# Side-chain replacements in a nanobody against flavodoxin

The target was a bacterial flavodoxin: MKILVVFYSWKGKTRLVASSISKVLGADLKEIKEIEERRGPFSFLSAGYSAARGECSKIKPFDFKLEAYDLIFLGTPVWAMRPAPAVNAFISKAKLKGKKFVLFATMGIFGGKKTISIVKEMIEAKQGRVVSSFIVIKTGGVKREEMIRRAEEIAKKFIKQGRKEVR

The starting nanobody, numbered sequentially rather than by an antibody scheme, was: QVQLQESGGGLVQAGGSLRLSCAASGTTSSIIVMGWYRQAPGKERELVAGISSNGITKYADSVKSRFTISRDNAKNTVYLQMNSLKPEDTAVYYCAARLSSDSNKDYWGQGTQVTVSS

Structure prediction before any mutation:
């Protein structure tokens, strides 16, 4: 089984989770990058505004060849209870028909379930299939080591359970 | 193109209050964020408070319980109510805005001096 982890990250928390999962699974790892990096304190507010409206941001050239992969992990931070605009852009551009997805969201306070639901709807509208999802909490002074451990535990459980379900 | 005009700065005693206003003109683009930065002599410009057109706010920790930001979208005007002022709040306060047409470019007013005497 060939696995790909695709994600967007602004401040590195989602990247940390995605890379930890990829390492445990032996998966390929691809980061969605926006053409213009979000800078300055006003970016907090403009990013939240953009996410709340369901906008697609402009992303850098990305290799959308998904045919080689049996399963795709797709990760997003939770912004204004929504997926990040770069993830919306990826979904809008990629060919998803017949592809299987595991969704994950990195969440500060709440909104992870709604974010997952929105991403699931977008993927299913393009004839992709969501087989599982999970949420990783990043608030309360959670340190880098703890986030890594949580991500690794989730990936190890997937190896035990998820490969049986994918069969 | 977009012009930002601040008003309401001045001299005030510690513990006092001031209300800053900033009106935006000269653009047909939506102004998605408005807010305030400040710069004291010899220091870097820092965020004080910001507000999006849909009401999301962000405050610097040093002002969170004392300052209140609000906006009137119809007038393209942002306000900063500054209560319980301290001498360390002394700075030039700059209005700033971000337009929907360029989500990474900020536009700046000329600044208004706020001086808090002990």
């Amino acid at each position: 089984m060939k696995i790909l982890v695709v994600f967007y990250s602004w401040k590195g928390k989602t990247r940390l989770v995605a890379s930890s999962i990829s390492k445990v699974l032996g998966a390929d790892l691809k980061e969605i990058k926006e053409i213009e990096e979000r800078r300055g304190p006003f970016s907090f507010l403009s990013a939240g505004y953009s996410a709340a409206r369901g906008e697609c941001s402009k992303i850098k050239p990305f290799d959308f060849k998904l045919e080689a992969y049996d399963l795709i992990f797709l990760g997003t931070p939770v912004w204004a209870m929504r997926p990040a605009p770069a993830v919306n852009a990826f979904i809008s551009k990629a060919k998803l028909k017949g592809k299987k997805f595991v969704l994950f969201a990195t969440m500060g306070i709440f909104g992870g379930k709604k974010t997952i639901s929105i991403v699931k709807e977008m993927i299913e509208a393009k004839q992709g299939r969501v087989v599982s999802s999970f949420i990783v909490i990043k608030t309360g002074g959670v340190k880098r080591e703890e986030m890594i451990r949580r991500a690794e535990e989730i990936a190890k459980k997937f190896i035990k359970q998820g490969r049986k379900e994918v069969r | 193109q977009v012009q930002l005009q601040e008003s309401g700065g001045g001299l005030v005693q510690a513990g006092g209050s001031l209300r800053l206003s900033c009106a935006a003109s000269g653009t047909t683009s939506s102004i998605i964020v408005m807010g305030w930065y400040r710069q004291a002599p010899g220091k870097e410009r820092e965020l004080v408070a910001g507000i999006s057109s849909n009401g999301i706010t962000k405050y610097a920790d040093s002002v969170k319980s004392r300052f209140t930001i609000s906006r009137d979208n119809a007038k393209n005007t942002v306000y900063l109510q500054m209560n319980s002022l301290k001498p360390e709040d002394t700075a030039v306060y700059y209005c700033a805005a971000r337009l929907s047409s360029d989500s990474n470019k900020d536009y700046w007013g000329q600044g208004t001096q706020v001086t808090v005497s002990s």

All structures and binding effects here are model predictions, and experiments might show something different.

## Mutant 1: V33I/K58R

The binder's Val33 in CDR1 rested against target Phe42, Leu45 and Ser46, and its Lys58 in CDR2 against target Phe44 and Leu45. In the prediction, this mutant seemed to bind far less strongly than the starting design, which remained the running best. No reliable pose emerged. Isoleucine may have crowded the target helix, but neither replacement was tested alone.

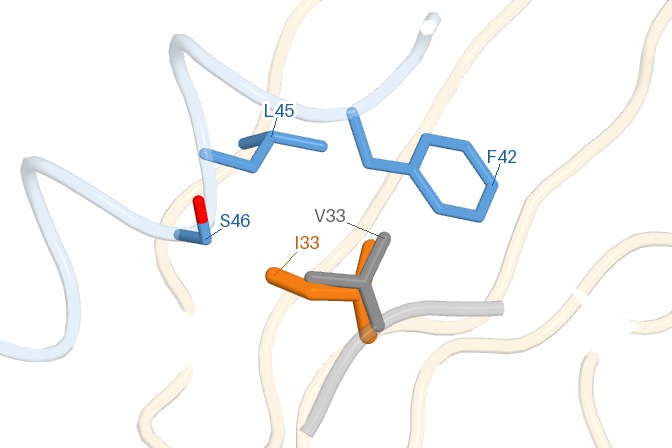
V33I beside target Phe42, Leu45 and Ser46, with the old side chain gray, the new one orange and target residues blue. Dashes in these pictures mark polar contacts in a single prediction; the description keeps to bonds found in a majority of the models.

## Mutant 2: M34G

Met34 in CDR1 only grazed target Phe42. M34G greatly weakened predicted binding, and the nanobody could not be placed with confidence. This position usually points into a nanobody's core, so glycine probably removed support beneath the binding loops.

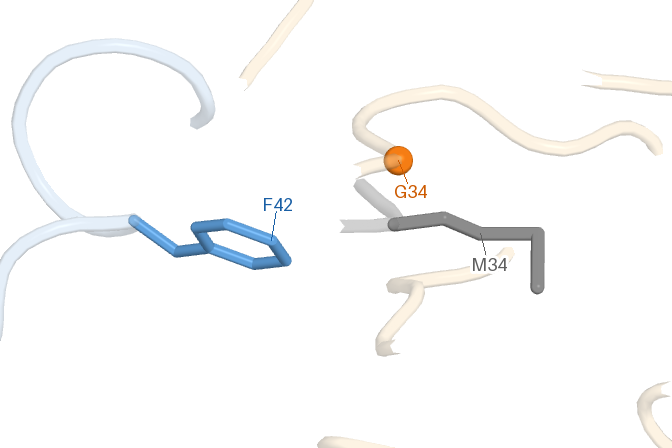
M34G near target Phe42.

## Mutant 3: D106A

Asp106 in CDR3 made marginal contact with target Phe42. Computed affinity showed a steep decline from the running best. Ala106 met target Pro41 in a shifted pose, where binder Leu47, Ile56 and Lys58 lost target Pro41, Leu45 and Phe44, respectively. The aspartate may have held CDR3 in a shape that seated the rest of the interface.

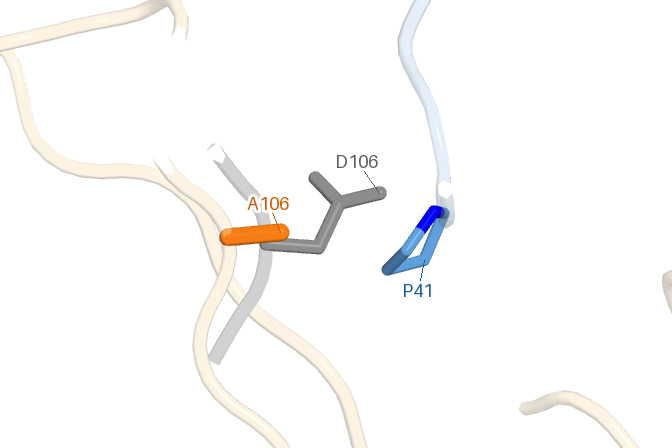
D106A near target Pro41, with the old binder overlaid on the new pose.

## Mutant 4: S53R/S101T

Ser53 in CDR2 brushed target Tyr49, while Ser101 in CDR3 had no lasting contact. The pair was predicted to be beneficial for binding and became the running best. Arg53 lay against Tyr49, plausibly because a long, flat-ended side chain covers an aromatic ring well. Thr101 remained unengaged, but binder Ser103 gained a hydrogen bond to target Glu36, and binder Asn104 one to the target's Arg39 backbone. Either replacement could have been responsible.

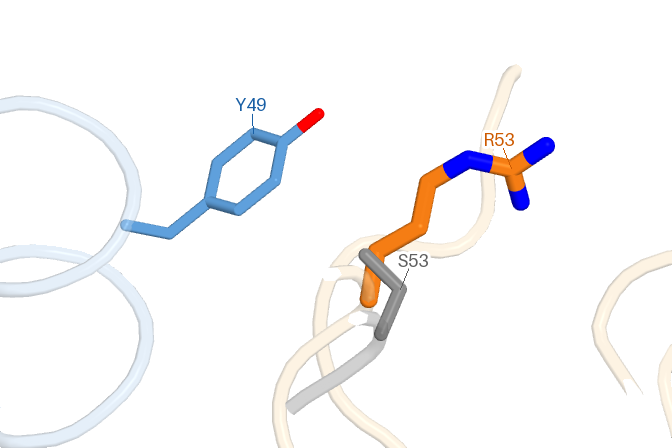
S53R beside target Tyr49.

## Mutant 5: G35Y/A96Y

Binder Gly35 lightly touched target Phe42, and binder Ala96 sat against it. In silico, affinity fell sharply relative to the running best, with no dependable pose. These small residues probably left room for the phenylalanine ring, which tyrosines would have filled.

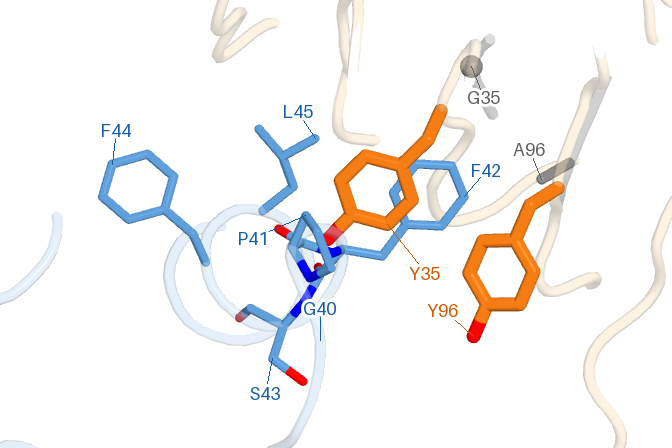
G35Y/A96Y overlaid on the earlier pose, with target Gly40 through Leu45.

## Mutant 6: N104R

Asn104 in CDR3 hydrogen-bonded to the backbone of target Glu37 and Arg39. The modelled mutant appeared to bind less strongly than the running best. Arg104 formed a salt bridge with target Glu36 but gave up those backbone bonds. A short amide apparently suited this target loop better than a long, charged side chain.

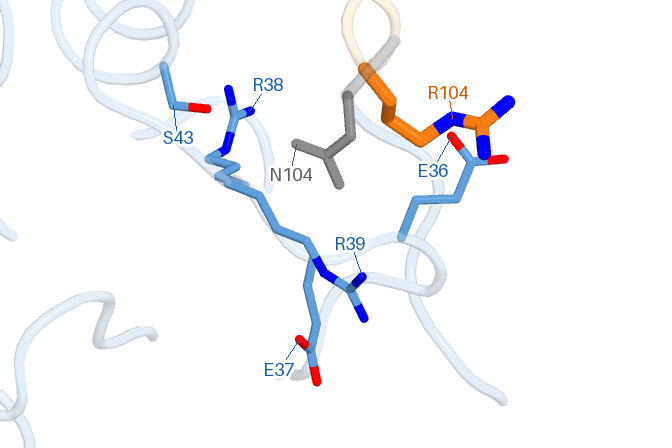
N104R with target Glu36 through Arg39 and Ser43.

## Mutant 7: I56G/R98L

Ile56 in CDR2 contacted target Leu45 and Gly48. Arg98 in CDR3 lay against target Phe42 and hydrogen-bonded to target Ser43 and the Arg39 backbone. Together, the replacements weakened predicted binding.

Leu98 kept the Phe42 contact without the hydrogen bonds, and Gly56 hardly reached Leu45. Binder Thr101 picked up target Arg38, Tyr49 and Ser50, which apparently did not compensate. The cost could have come from lost polar bonds, lost hydrophobic cover or both.

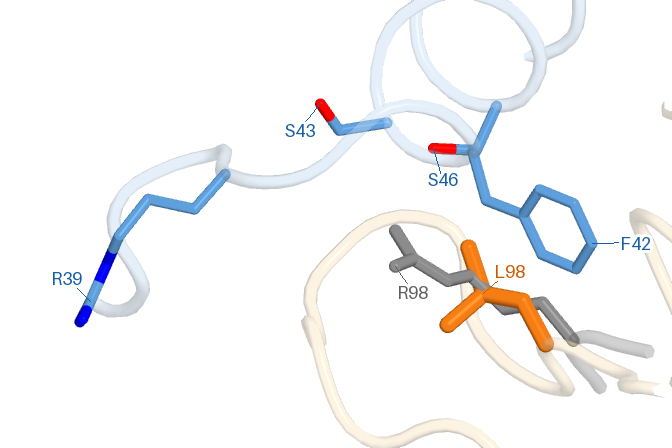
R98L with target Arg39, Phe42, Ser43 and Ser46.

## Mutant 8: G50R/I51S

In CDR2, Gly50 skimmed target Phe42 and Leu45, and Ile51 skimmed Leu45. The affinity prediction was a large decline from the running best, and no trustworthy pose was found. Arginine may not have fitted beside these hydrophobic residues, or serine may have loosened the nanobody's core.

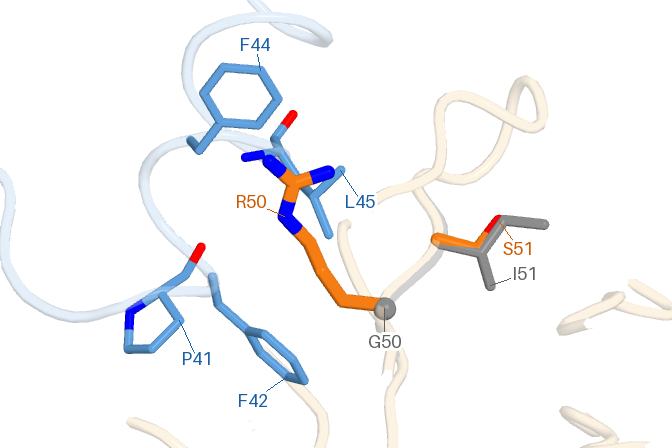
G50R/I51S overlaid on the earlier pose, with target Pro41, Phe42, Phe44 and Leu45.

## Mutant 9: D102F

Asp102 in CDR3 had no stable contact with the target. D102F was computed to be favorable for binding and was carried into the running best. Phe102 reached target Glu55, Cys56 and Ser57, while binder Thr101 settled against target Tyr49 and Ser50 and made a backbone hydrogen bond to target Arg38. The ring probably added useful surface, and removing a negative charge near Glu55 may also have helped.

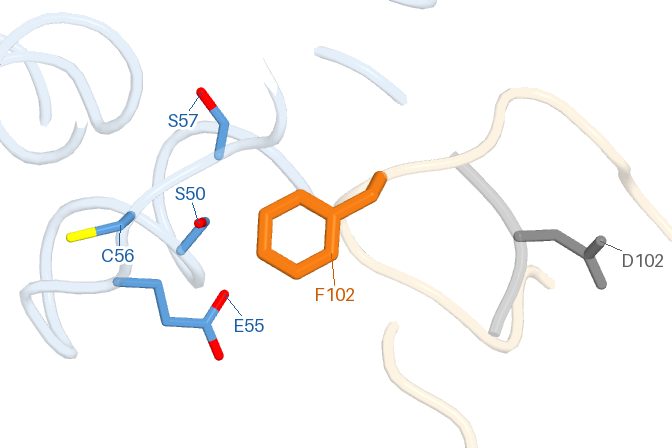
D102F with target Ser50, Glu55, Cys56 and Ser57, the old binder overlaid on the new pose.

## Mutant 10: N104R

In the new running best, binder Asn104 hydrogen-bonded to target Glu36 and Ser43 as well as the Glu37 and Arg39 backbone. In silico, the mutant's affinity declined. Arg104 made a salt bridge with target Glu34 but sat near the positive charge of target Arg38, and binder Arg98 and Thr101 lost their bonds to that loop. Again, a salt bridge seemed a poor trade for well-fitted hydrogen bonds.

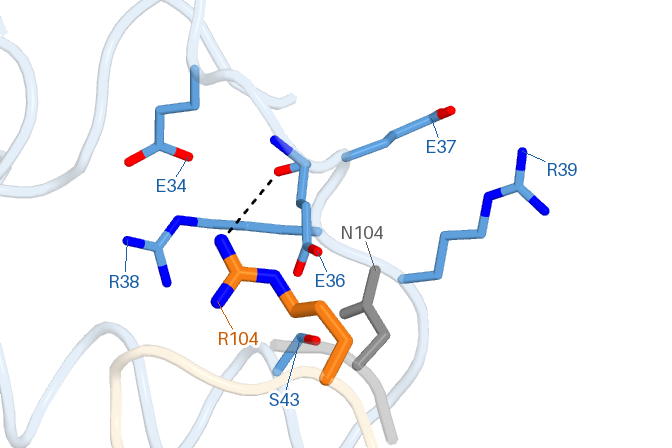
N104R with target Glu34, Glu36 through Arg39 and Ser43.

## Mutant 11: A97M/S103P

In CDR3, Ala97 only just reached target Phe42, and Ser103 only just reached target Glu36. The mutant seemed, by prediction, to bind less strongly than the running best. Neither new residue made much contact, but binder Thr101 lost target Arg38, Tyr49 and Ser50. Proline's rigidity or methionine's bulk may have reshaped CDR3.

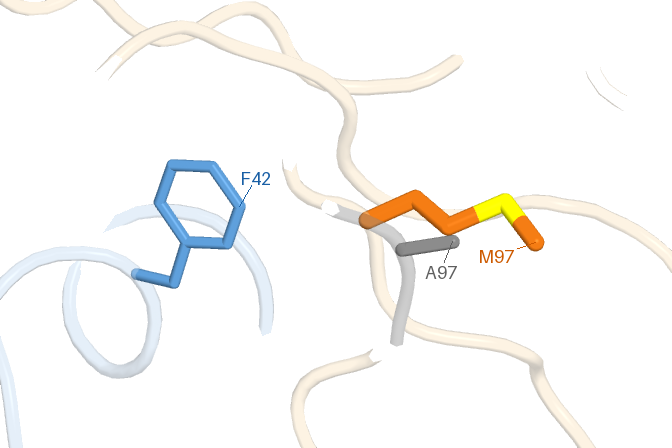
A97M near target Phe42.

## Mutant 12: V33Q/I51V

Binder Val33 nestled among target Phe42, Leu45 and Ser46, while binder Ile51 grazed Leu45. The pair severely weakened modelled binding and left no convincing pose. A longer, polar glutamine probably suited this largely hydrophobic spot poorly. That fits a snug site for valine, as in mutant 1, although neither mutant isolated it.

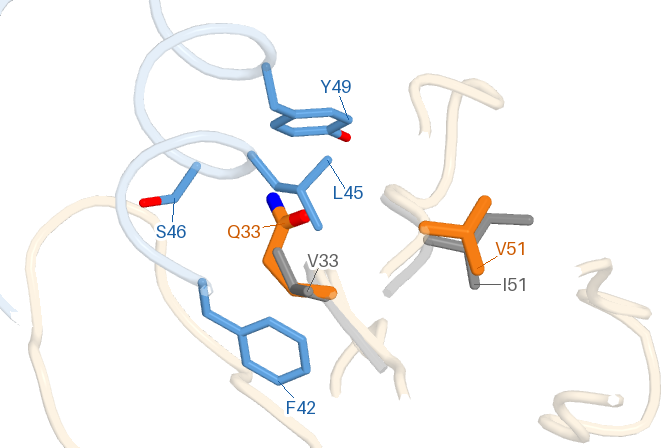
V33Q/I51V with target Phe42, Leu45, Ser46 and Tyr49.

## Mutant 13: S103R/N104Y

Binder Ser103 brushed target Glu36, and binder Asn104 bonded to target Glu36, Glu37, Arg39 and Ser43. Computed affinity registered a large drop from the running best. Arg103 stayed peripheral, while Tyr104 leaned on target Glu36 through Arg38 without hydrogen bonds. Losing the asparagine was the likelier cause, given both N104R results.

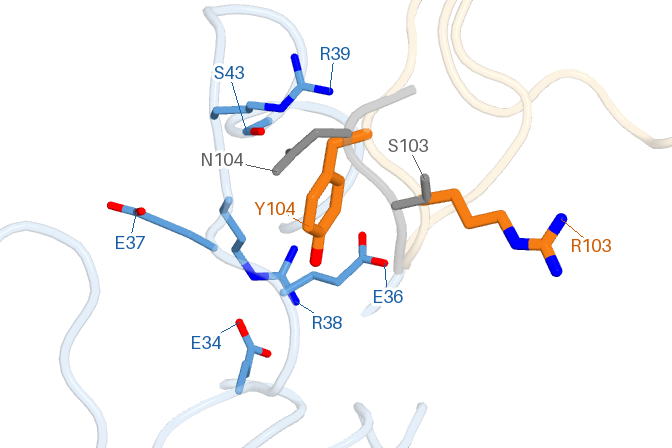
S103R/N104Y with target Glu34, Glu36 through Arg39 and Ser43.

## Mutant 14: G50D/K58I

Binder Gly50 lay at the edge of target Phe42 and Leu45, and binder Lys58 ran along target Phe44 and Leu45. The pair was predicted to be highly detrimental, and its pose was uncertain. Aspartate may have forced a charge into a tight, hydrophobic space, though the shorter, branched Ile58 could also have contributed.

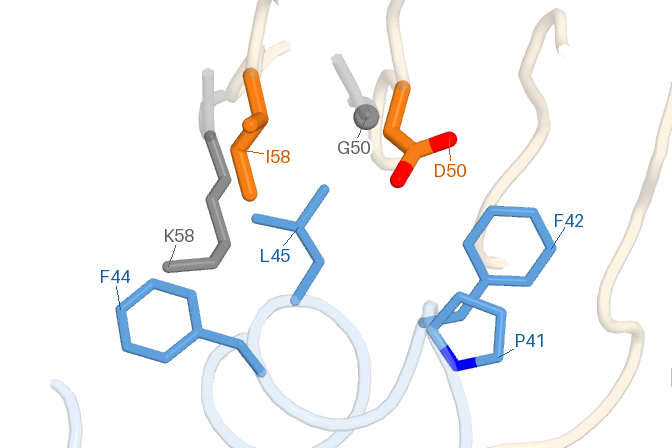
G50D/K58I with target Pro41, Phe42, Phe44 and Leu45.

## Mutant 15: I56M/S103K

Binder Ile56 rested on target Leu45, and binder Ser103 scarcely met target Glu36. In silico, affinity improved, making this mutant the running best. Met56 contacted target Gly48 and Tyr49 instead, while Lys103 still only grazed Glu36. Flexible methionine may have followed the helix surface better, but a longer-range attraction between lysine and the target's glutamates was also possible.

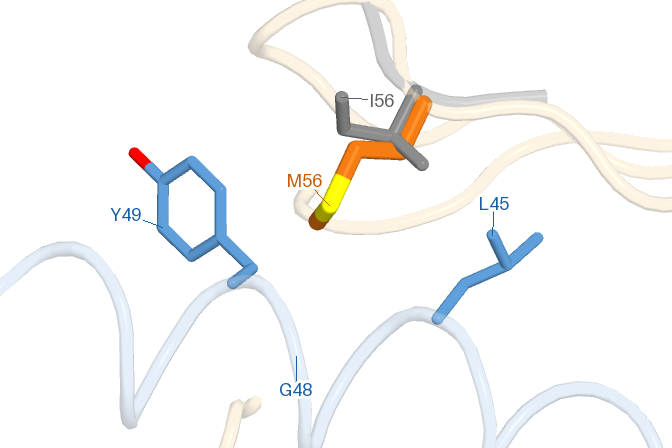
I56M with target Leu45, Gly48 and Tyr49.

## Mutant 16: N54G/T101S

Asn54 in CDR2 touched target Tyr49. Binder Thr101 contacted target Tyr49 and Ser50 and hydrogen-bonded to target Glu55 and Arg38. The modelled mutant seemed to bind about as strongly as the running best and was not kept.

Gly54 largely lost Tyr49, and Ser101 retained only the backbone bond to Arg38. Either the lost contacts mattered little, or new ones from binder Phe102 to target Ser50 and Pro85 offset them.

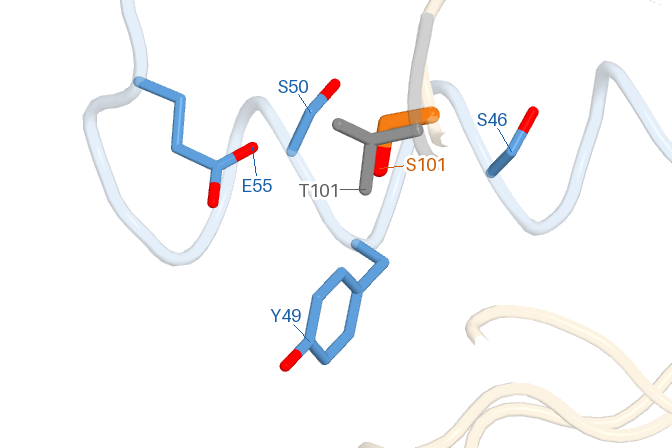
T101S with target Ser46, Tyr49, Ser50 and Glu55.

## Mutant 17: T101S/F102D

These replacements restored two starting residues. Binder Thr101 had engaged target Arg38, Tyr49, Ser50 and Glu55, and binder Phe102 had rested on the target's Lys58. The reversal weakened predicted binding. Neither Ser101 nor Asp102 held a steady contact, and binder Asn104 lost target Glu36. Since T101S was tolerated in mutant 16 and D102F helped alone, losing the phenylalanine was the probable cause.

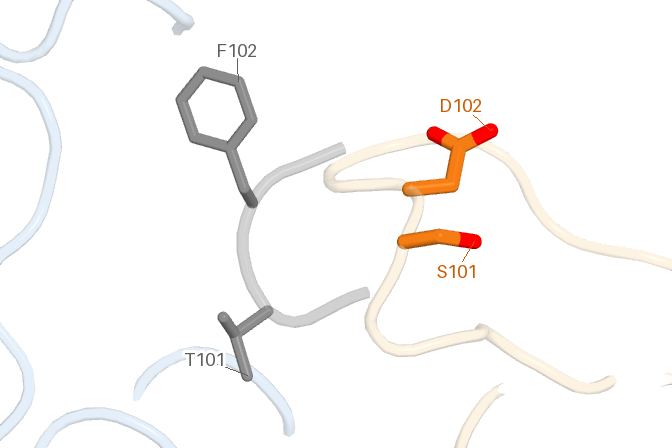
T101S/F102D with the old binder overlaid on the new pose and no target residue close enough to draw.

## The overall best design

Mutant 15 was the overall best, carrying S53R/I56M/S101T/D102F/S103K, and was predicted to bind far more strongly than the start.

Its sequence was: QVQLQESGGGLVQAGGSLRLSCAASGTTSSIIVMGWYRQAPGKERELVAGISRNGMTKYADSVKSRFTISRDNAKNTVYLQMNSLKPEDTAVYYCAARLSTFKNKDYWGQGTQVTVSS

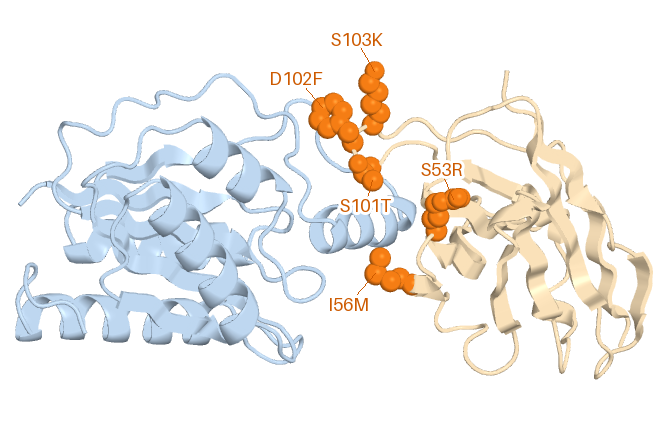
The final complex, with the target pale blue, the binder pale orange and side chains that differ from the start as orange spheres.

## What this target wants from a binder

The predictions favored a close, largely hydrophobic fit around target Pro41, Phe42, Phe44 and Leu45, supplied by binder Val33, Tyr37, Leu47, Ala96 and the long chain of Lys58. Binder Gly35 and Gly50 apparently left necessary room. Along target Glu36 through Arg39 and Ser43, they favored hydrogen bonds from binder Asn104 and Arg98.

Predicted gains came at the edges: an aromatic residue in place of aspartate at binder position 102 and, less certainly, long side chains such as Arg53 and Met56 against target Tyr49.

The predictions argued against replacing binder Asn104 with a large residue, even for a salt bridge, and against trimming binder Met34 or Asp106 despite their minimal contact. Paired replacements also suggested avoiding bulk or charge at binder positions 33, 35, 50 and 96, around the target's Phe42.